The starting design is a helical minibinder of 94 residues that lies against bacterial small ribosomal subunit protein bS20.

Target sequence: MPRHKSAIKRMKQERVARARNSAVRSSMRTAIKKVRRAQTREDAQKALQVALSVIDKTANKGVIHKNTAARYKSRLTMYVNTLKAE

Starting design: MSVEELLEEAIRTADPEVADRFIEEVVESDLSPRETARKLRLLEDALEKEIRRLAREPEDEEKLKKLRAVYMDGVLDGIEYDGVVYEEEKEAAQ

In silico complex, binder last:
Amino acid sequence: MPRHKSAIKRMKQERVARARNSAVRSSMRTAIKKVRRAQTREDAQKALQVALSVIDKTANKGVIHKNTAARYKSRLTMYVNTLKAE
Amino acid sequence: MSVEELLEEAIRTADPEVADRFIEEVVESDLSPRETARKLRLLEDALEKEIRRLAREPEDEEKLKKLRAVYMDGVLDGIEYDGVVYEEEKEAAQ
């Protein structure tokens, strides 16, 4: 057996490729990218509020598990809270 | 280098290439999707801990910047994998 090369990665990549065309996941990815790209903490906080809403909507549509959505919200909130003020 | 050693090195250096090696080793291992996600979570948790520590005592602002970038790259990359895991679990429940 290969040393864990590729069977799970290949399955995940094939599923990921099909899922990349989902408009709902794309909207969530875009909202999270805006949080990452924000240049100030203030702009990041504005982007965060939008991303939190989009993540909740994504979970409500059954695209991701509710526990996964909660984790994304926590991760983004922590990221924004560690940015320097101004 | 072991998975545990890669994790410790990624936190110590904030090097995105070391973090990528950790992720690749975990993803390419012969683990279930659930166990894979659990191991990837170890890196996420370690990054969070170090980011919070440096944010309170900003002795190394450059390292903090690097760690936050590694952390957010992981969030963005994980969106596709979390979707795959969820779809597989839904299909198995049918």

The binder's third helix rests on the target between Arg71 and Thr82, while its fourth runs across a broader surface rich in arginine and lysine. Every structure here, and every gain, loss or tie in binding, is a computational estimate rather than a measurement. Each mutant is made from and compared with the parent sequence, meaning the best design so far.

## Mutant 1: Leu76His

Binder Leu76 lies against target Arg29, Ile32 and Lys33, and its backbone hydrogen-bonds to Arg29. Predicted affinity for the Leu76His mutant goes down sharply. Histidine loses Ile32 and the hydrogen bond, probably because a polar ring suits this hydrocarbon surface poorly. Leucine stays.

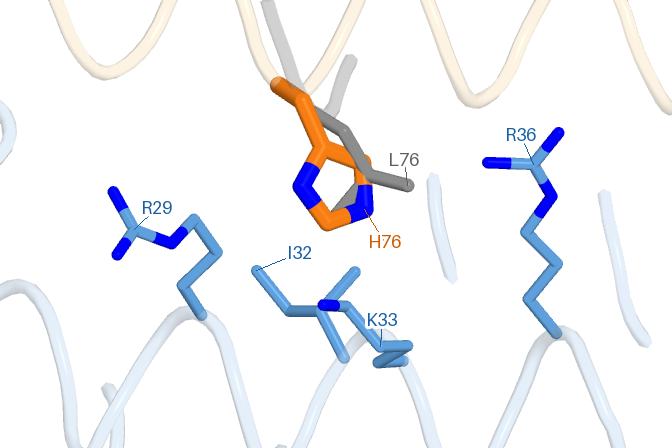
Leu76His, with the old side chain in gray, the new in orange, and target Arg29, Ile32, Lys33 and Arg36 in blue. Only one of the repeated predictions is pictured each time, with dashes for its possible hydrogen bonds; the text goes by what most predictions agree on, which may be fewer bonds.

## Mutant 2: Glu61Gly

Binder Glu61 forms a salt bridge with target Lys84. The takeaway for Glu61Gly is that predicted binding holds steady. Glycine makes no lasting contact, so the bridge seems dispensable. A tie leaves the parent sequence unchanged.

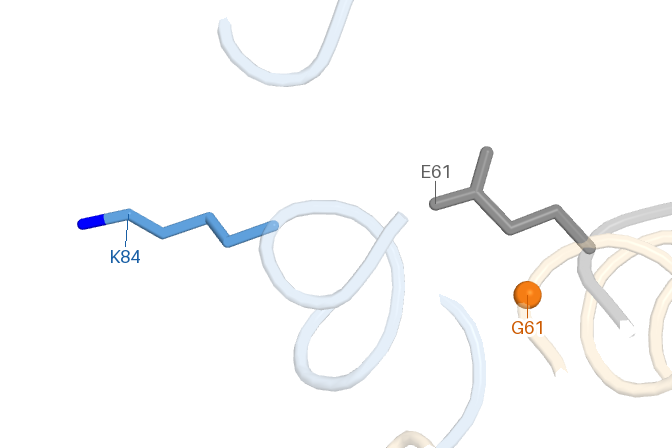
Glu61Gly beside target Lys84.

## Mutant 3: Arg68Thr

Binder Arg68 leans on target Tyr79 and Leu83 and hydrogen-bonds to the backbone of Thr82. Carrying Arg68Thr, the binder is predicted to underperform the parent sequence. Threonine keeps only Tyr79 and is probably too short to reach the other partners, so it is dropped.

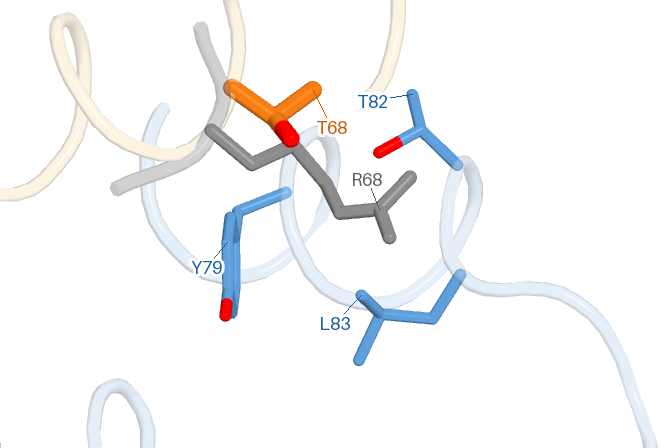
Arg68Thr with target Tyr79, Thr82 and Leu83.

## Mutant 4: Glu61Arg and Glu80Asp

Binder Glu61 pairs with target Lys84, while binder Glu80 bridges to target Arg29 and touches Val16. The modeled complex suggests that Glu61Arg with Glu80Asp greatly loosens binding. The new arginine only grazes Lys84, and aspartate keeps the bridge but loses Val16. Charge repulsion, shorter reach or both may be responsible, and neither substitution is kept.

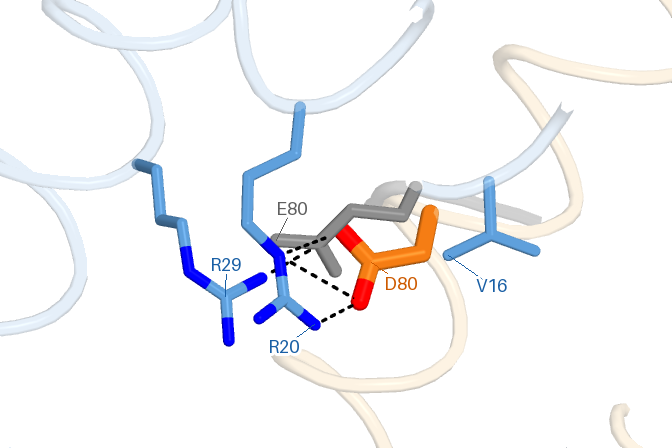
Glu80Asp with target Val16, Arg20 and Arg29.

## Mutant 5: Val75Gln

Binder Val75 nestles among target Ile32, Tyr72 and Arg75. The Val75Gln mutant is expected to bind far more weakly than the parent sequence. It cannot be placed reliably on the target, so its contacts are unknown. A longer, polar side chain may fit this niche badly, and valine remains.

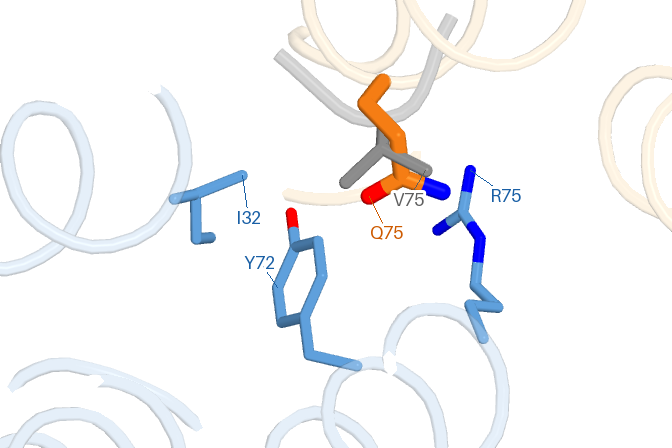
Val75Gln overlaid on the parent's pose, with target Ile32, Tyr72 and Arg75.

## Mutant 6: Arg52Trp and Leu76Asp

Binder Arg52 touches target Met78, and binder Leu76 covers target Arg29, Ile32 and Lys33. Combining Arg52Trp and Leu76Asp yields a binder predicted to grip much less firmly. No dependable arrangement emerges, and the pair is discarded. Losing leucine's packing would fit the histidine result, but the bulky tryptophan could also contribute.

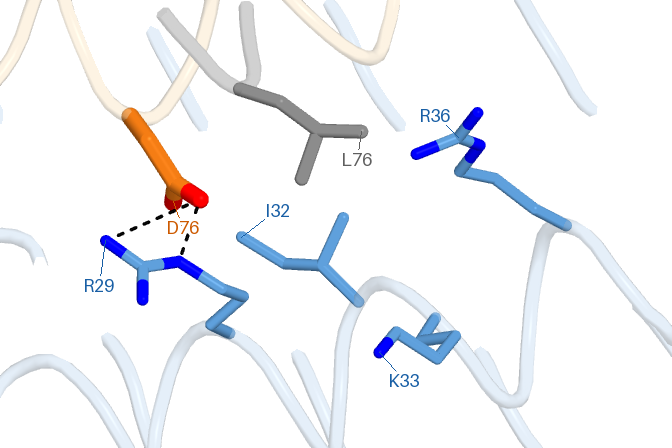
Leu76Asp with target Arg29, Ile32, Lys33 and Arg36.

## Mutant 7: Tyr71Asp and Asp73Ile

Binder Tyr71 rests on target Arg75 and Met78, and binder Asp73 pairs with target Arg36. With Tyr71Asp and Asp73Ile, predicted affinity falls steeply. The new aspartate bridges to Arg75 and bonds through its backbone to Arg36, but isoleucine finds no stable partner, and packing on target Met78, Tyr79 and Thr82 thins. The new polar contacts apparently cannot repay these losses, so the parent sequence stands.

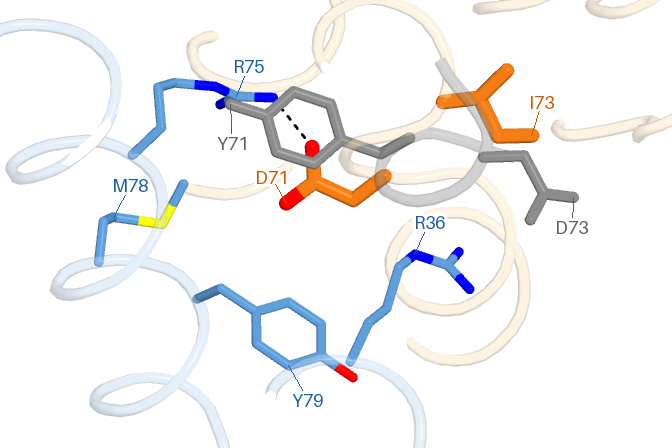
Tyr71Asp and Asp73Ile with target Arg36, Arg75, Met78 and Tyr79.

## Mutant 8: Tyr81Trp

Binder Tyr81 lies against target Lys12. For Tyr81Trp, the takeaway is that predicted binding improves, and this mutant becomes the parent sequence. Tryptophan itself holds no steady contact. The binder shifts, bringing its Tyr71 onto target Tyr79 while giving up several other interactions, so the contacts do not readily explain the gain.

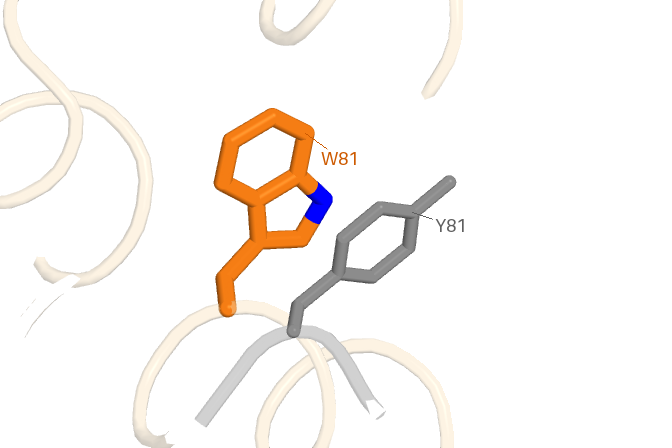
Tyr81Trp, with the old binder overlaid on the new pose and no target residue near enough to draw.

## Mutant 9: Glu44Asp and Glu48Gly

Binder Glu44 and Glu48 both bridge to target Arg75, and Glu48 also touches target Met78. The binder carrying Glu44Asp and Glu48Gly falls far behind the parent sequence in modeled binding. Aspartate preserves its bridge, whereas glycine loses its own and scarcely reaches Met78. That points toward the glycine, though neither substitution is tested alone. Both are dropped.

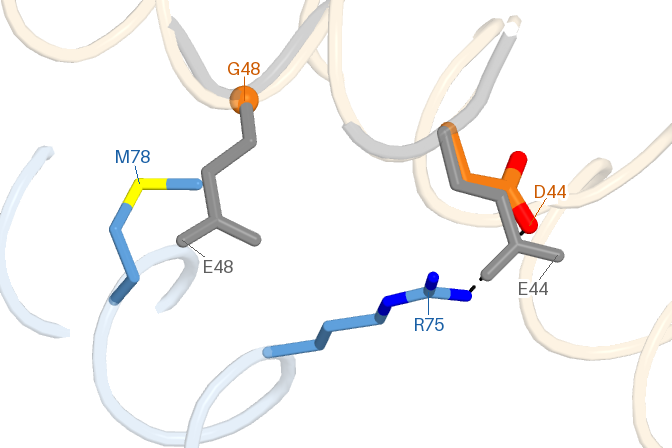
Glu44Asp and Glu48Gly near target Arg75 and Met78, with the old binder overlaid on the new pose.

## Mutant 10: Arg68Gln

Binder Arg68 contacts target Tyr79, Thr82 and Leu83. The modeled complex suggests that Arg68Gln tightens binding, and it joins the parent sequence. Glutamine keeps Tyr79 and hydrogen-bonds to both the backbone and side chain of Thr82. It plausibly offers reach that threonine lacks, without bringing positive charge to a basic target. Farther away, binder residues 27 to 29 gain contacts with target Lys9 and Lys12.

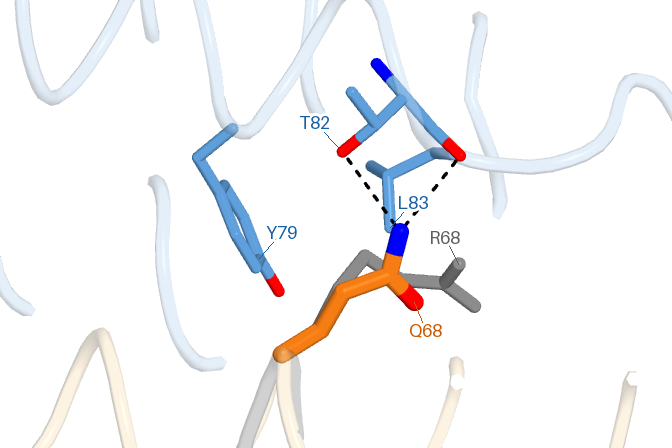
Arg68Gln near target Tyr79, Thr82 and Leu83, with the old binder overlaid on the new pose.

## Mutant 11: Glu44Lys and Glu80Arg

Binder Glu44 pairs with target Arg75, while binder Glu80 pairs with target Arg20 and Arg29 and touches Val16. The mutant with Glu44Lys and Glu80Arg is expected to show much weaker binding and is set aside. Its position on the target is uncertain. Two positive charges facing arginines probably cause repulsion, although their shares cannot be separated.

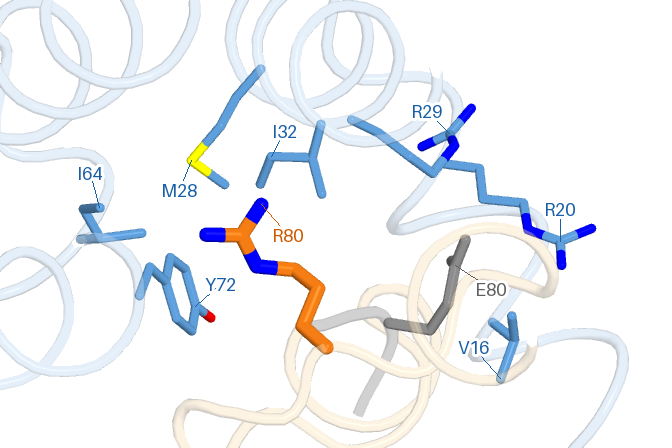
Glu80Arg overlaid on the parent's pose, among target residues including Val16, Arg20 and Arg29.

## Mutant 12: Ser29Glu and Gln68Ile

The backbone of binder Ser29, in a loop, hydrogen-bonds to target Lys12, and binder Gln68 bonds to target Thr82. Ser29Glu with Gln68Ile yields a binder whose computed grip is far weaker. Glutamate makes no lasting contact, and isoleucine touches target Tyr79 and Thr82 without hydrogen bonding. Lost bonds at either site could explain this, and neither substitution carries forward.

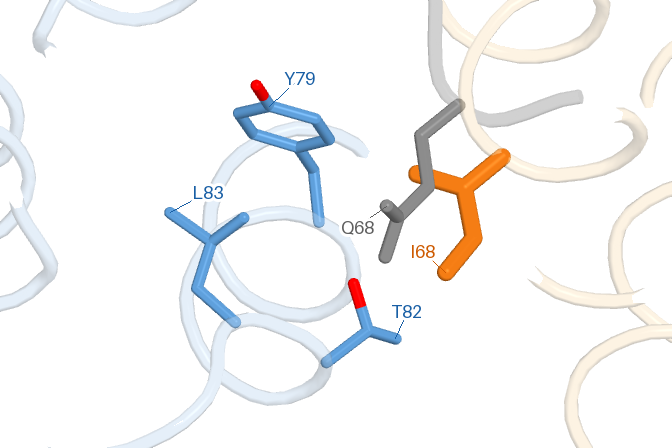
Gln68Ile with target Tyr79, Thr82 and Leu83.

## Mutant 13: Arg41His and Ala69Ser

Binder Arg41 sits against the like-charged target Arg71, and binder Ala69 just brushes target Arg36. Predicted affinity with Arg41His and Ala69Ser stays about the same. Histidine hydrogen-bonds to Arg71 and serine to Arg36, but these bonds may merely replace ones made with water. The parent sequence is retained.

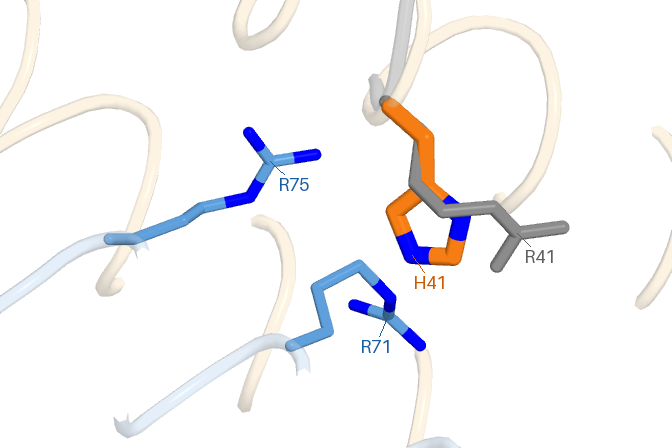
Arg41His with target Arg71 and Arg75.

## Mutant 14: Val26Ala and Trp81Tyr

Binder Val26, in the second helix, grazes target Lys12, and binder Trp81 by now rests on target Lys12 and Val16. The takeaway for Val26Ala with Trp81Tyr is better predicted binding, and both enter the parent sequence. The restored tyrosine keeps the same partners, while alanine's backbone hydrogen-bonds to Lys12. Binder Leu76 and Ile79 also rearrange their packing. A smaller residue at 26 may allow a closer approach, but the gain belongs to the pair.

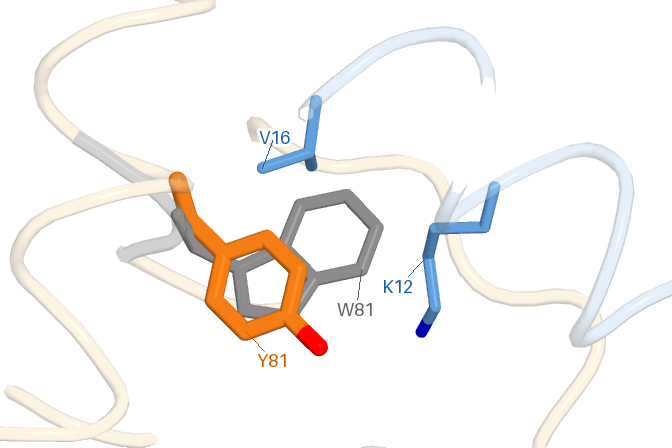
Trp81Tyr with target Lys12 and Val16.

## Mutant 15: Glu28Asp and Glu91Lys

Binder Glu28 bridges to target Lys9, while binder Glu91 has no regular partner. Carrying Glu28Asp and Glu91Lys, the binder roughly matches the parent sequence in predicted binding and is not adopted. Aspartate only skims target Ser6 and the new lysine stays free, suggesting that the Lys9 bridge adds little.

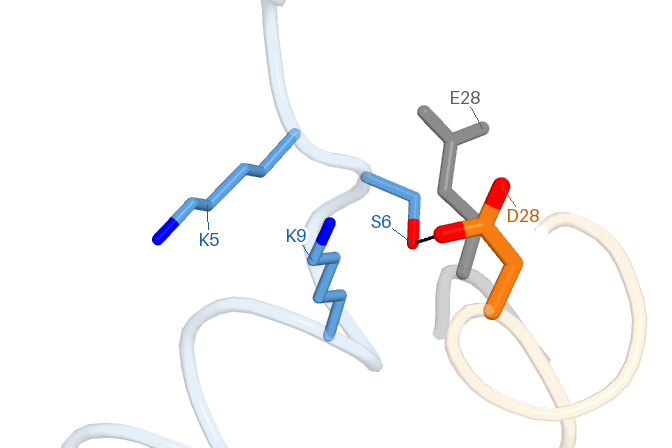
Glu28Asp with target Lys5, Ser6 and Lys9.

## Mutant 16: Ala26Asp and Glu48Val

Binder Ala26 bonds through its backbone to target Lys12, and binder Glu48 engages target Arg75 and Met78. The modeled complex suggests that Ala26Asp with Glu48Val loosens binding severely. Aspartate loses Lys12, and valine keeps Met78 but cannot form the Arg75 salt bridge. Either loss may outweigh the contacts gained elsewhere, and the pair is rejected.

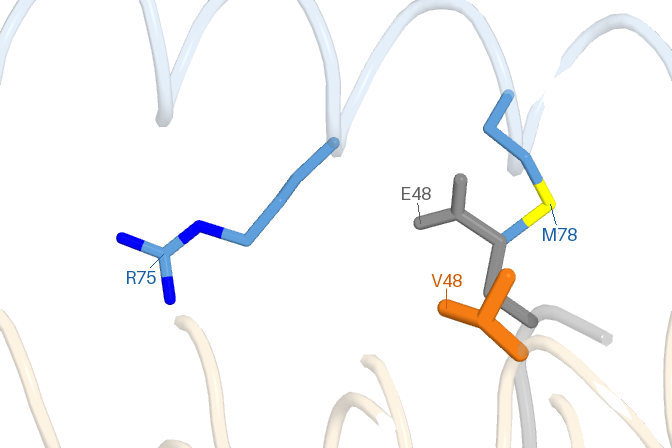
Glu48Val with target Arg75 and Met78.

## Mutant 17: Leu31Met

Binder Leu31, in a loop, makes a backbone hydrogen bond to target Lys12. The Leu31Met mutant is expected to bind on par with the parent sequence, which stays in place. Methionine has no persistent contact, but neighboring backbone groups may suffice to hold Lys12.

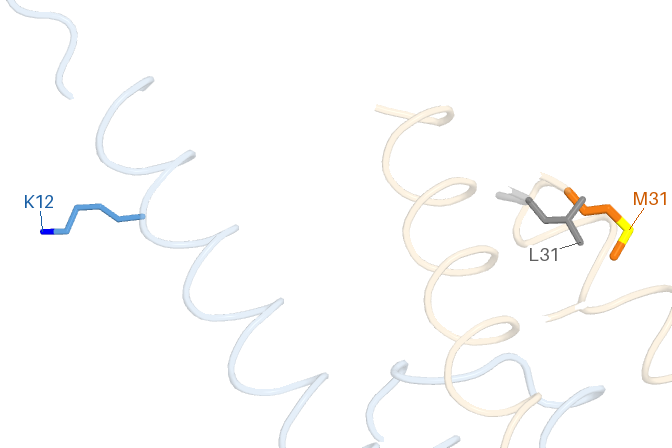
Leu31Met beside target Lys12.

## Mutant 18: Glu87Pro

Binder Glu87 makes only glancing contact with target Ala19 and Asn21. Glu87Pro yields a binder predicted to grip less firmly, and it is dropped. Proline has no steady partner, binder Asp82 loses target Thr68, and binder Tyr86 loses target Val63 and Ile64. Lacking a backbone amide hydrogen, proline probably distorts the fourth helix.

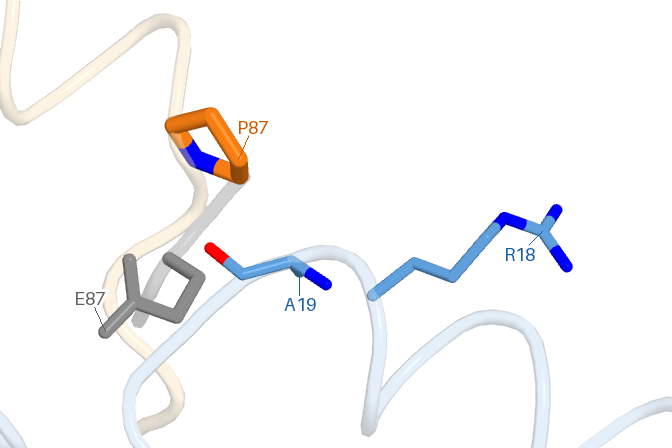
Glu87Pro near target Arg18 and Ala19, with the old binder overlaid on the new pose.

## Mutant 19: Tyr86His

Binder Tyr86 lies along the target loop from Gly62 to His65. Predicted affinity for the Tyr86His mutant is essentially unchanged. Histidine covers the same loop and hydrogen-bonds to the backbone of Gly62, so either ring seems adequate. Tyrosine is retained.

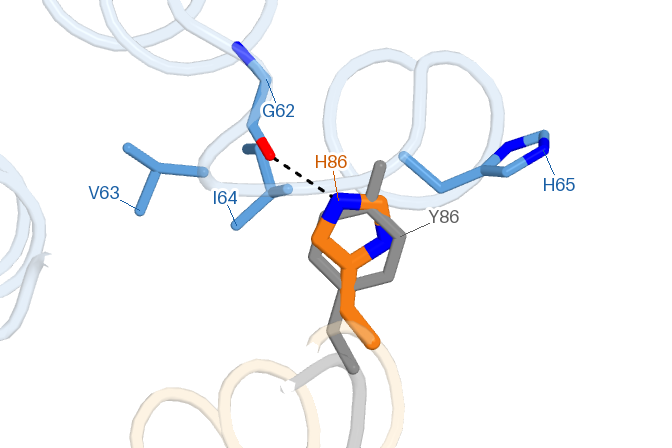
Tyr86His with target Gly62, Val63, Ile64 and His65.

## The resulting design

The best design overall is mutant 14: MSVEELLEEAIRTADPEVADRFIEEAVESDLSPRETARKLRLLEDALEKEIRRLAREPEDEEKLKKLQAVYMDGVLDGIEYDGVVYEEEKEAAQ

It differs from the start by Val26Ala and Arg68Gln, since position 81 has returned to tyrosine. It is predicted to bind far better than the starting design, with a confidently modeled interface.

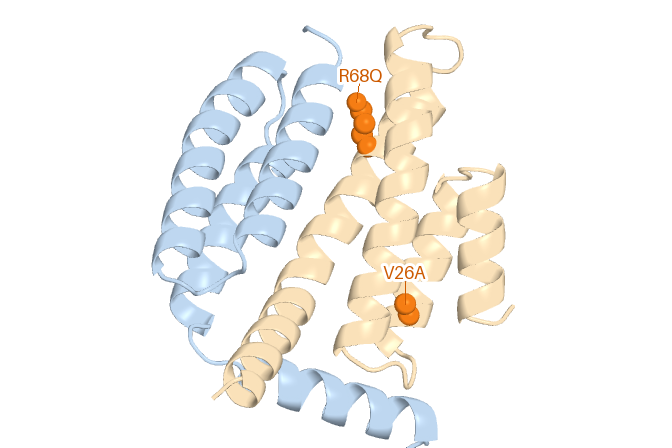
The final complex, with the target pale blue, the binder pale orange and the side chains that differ from the start as orange spheres.

The predictions favor a hydrophobic center on the binder's fourth helix. Binder Val75 and Leu76, facing the target surface around Ile32 and Arg75, have the clearest support, with binder Tyr71 implicated through a double mutant. At binder position 68 they favor glutamine, neutral and long enough to hydrogen-bond to target Thr82. Near target Lys12 they favor a small residue at binder position 26 together with an aromatic ring at 81.

Around this center, the predictions favor acidic side chains at binder positions 44, 48, 73 and 80, near the target's arginines, although that evidence comes from paired substitutions. The salt bridges from binder positions 28 and 61 appear optional. The changes to avoid are polar residues in the hydrophobic center, removal or reversal of the charges facing those arginines, short or nonpolar side chains at binder position 68, and proline late in the fourth helix.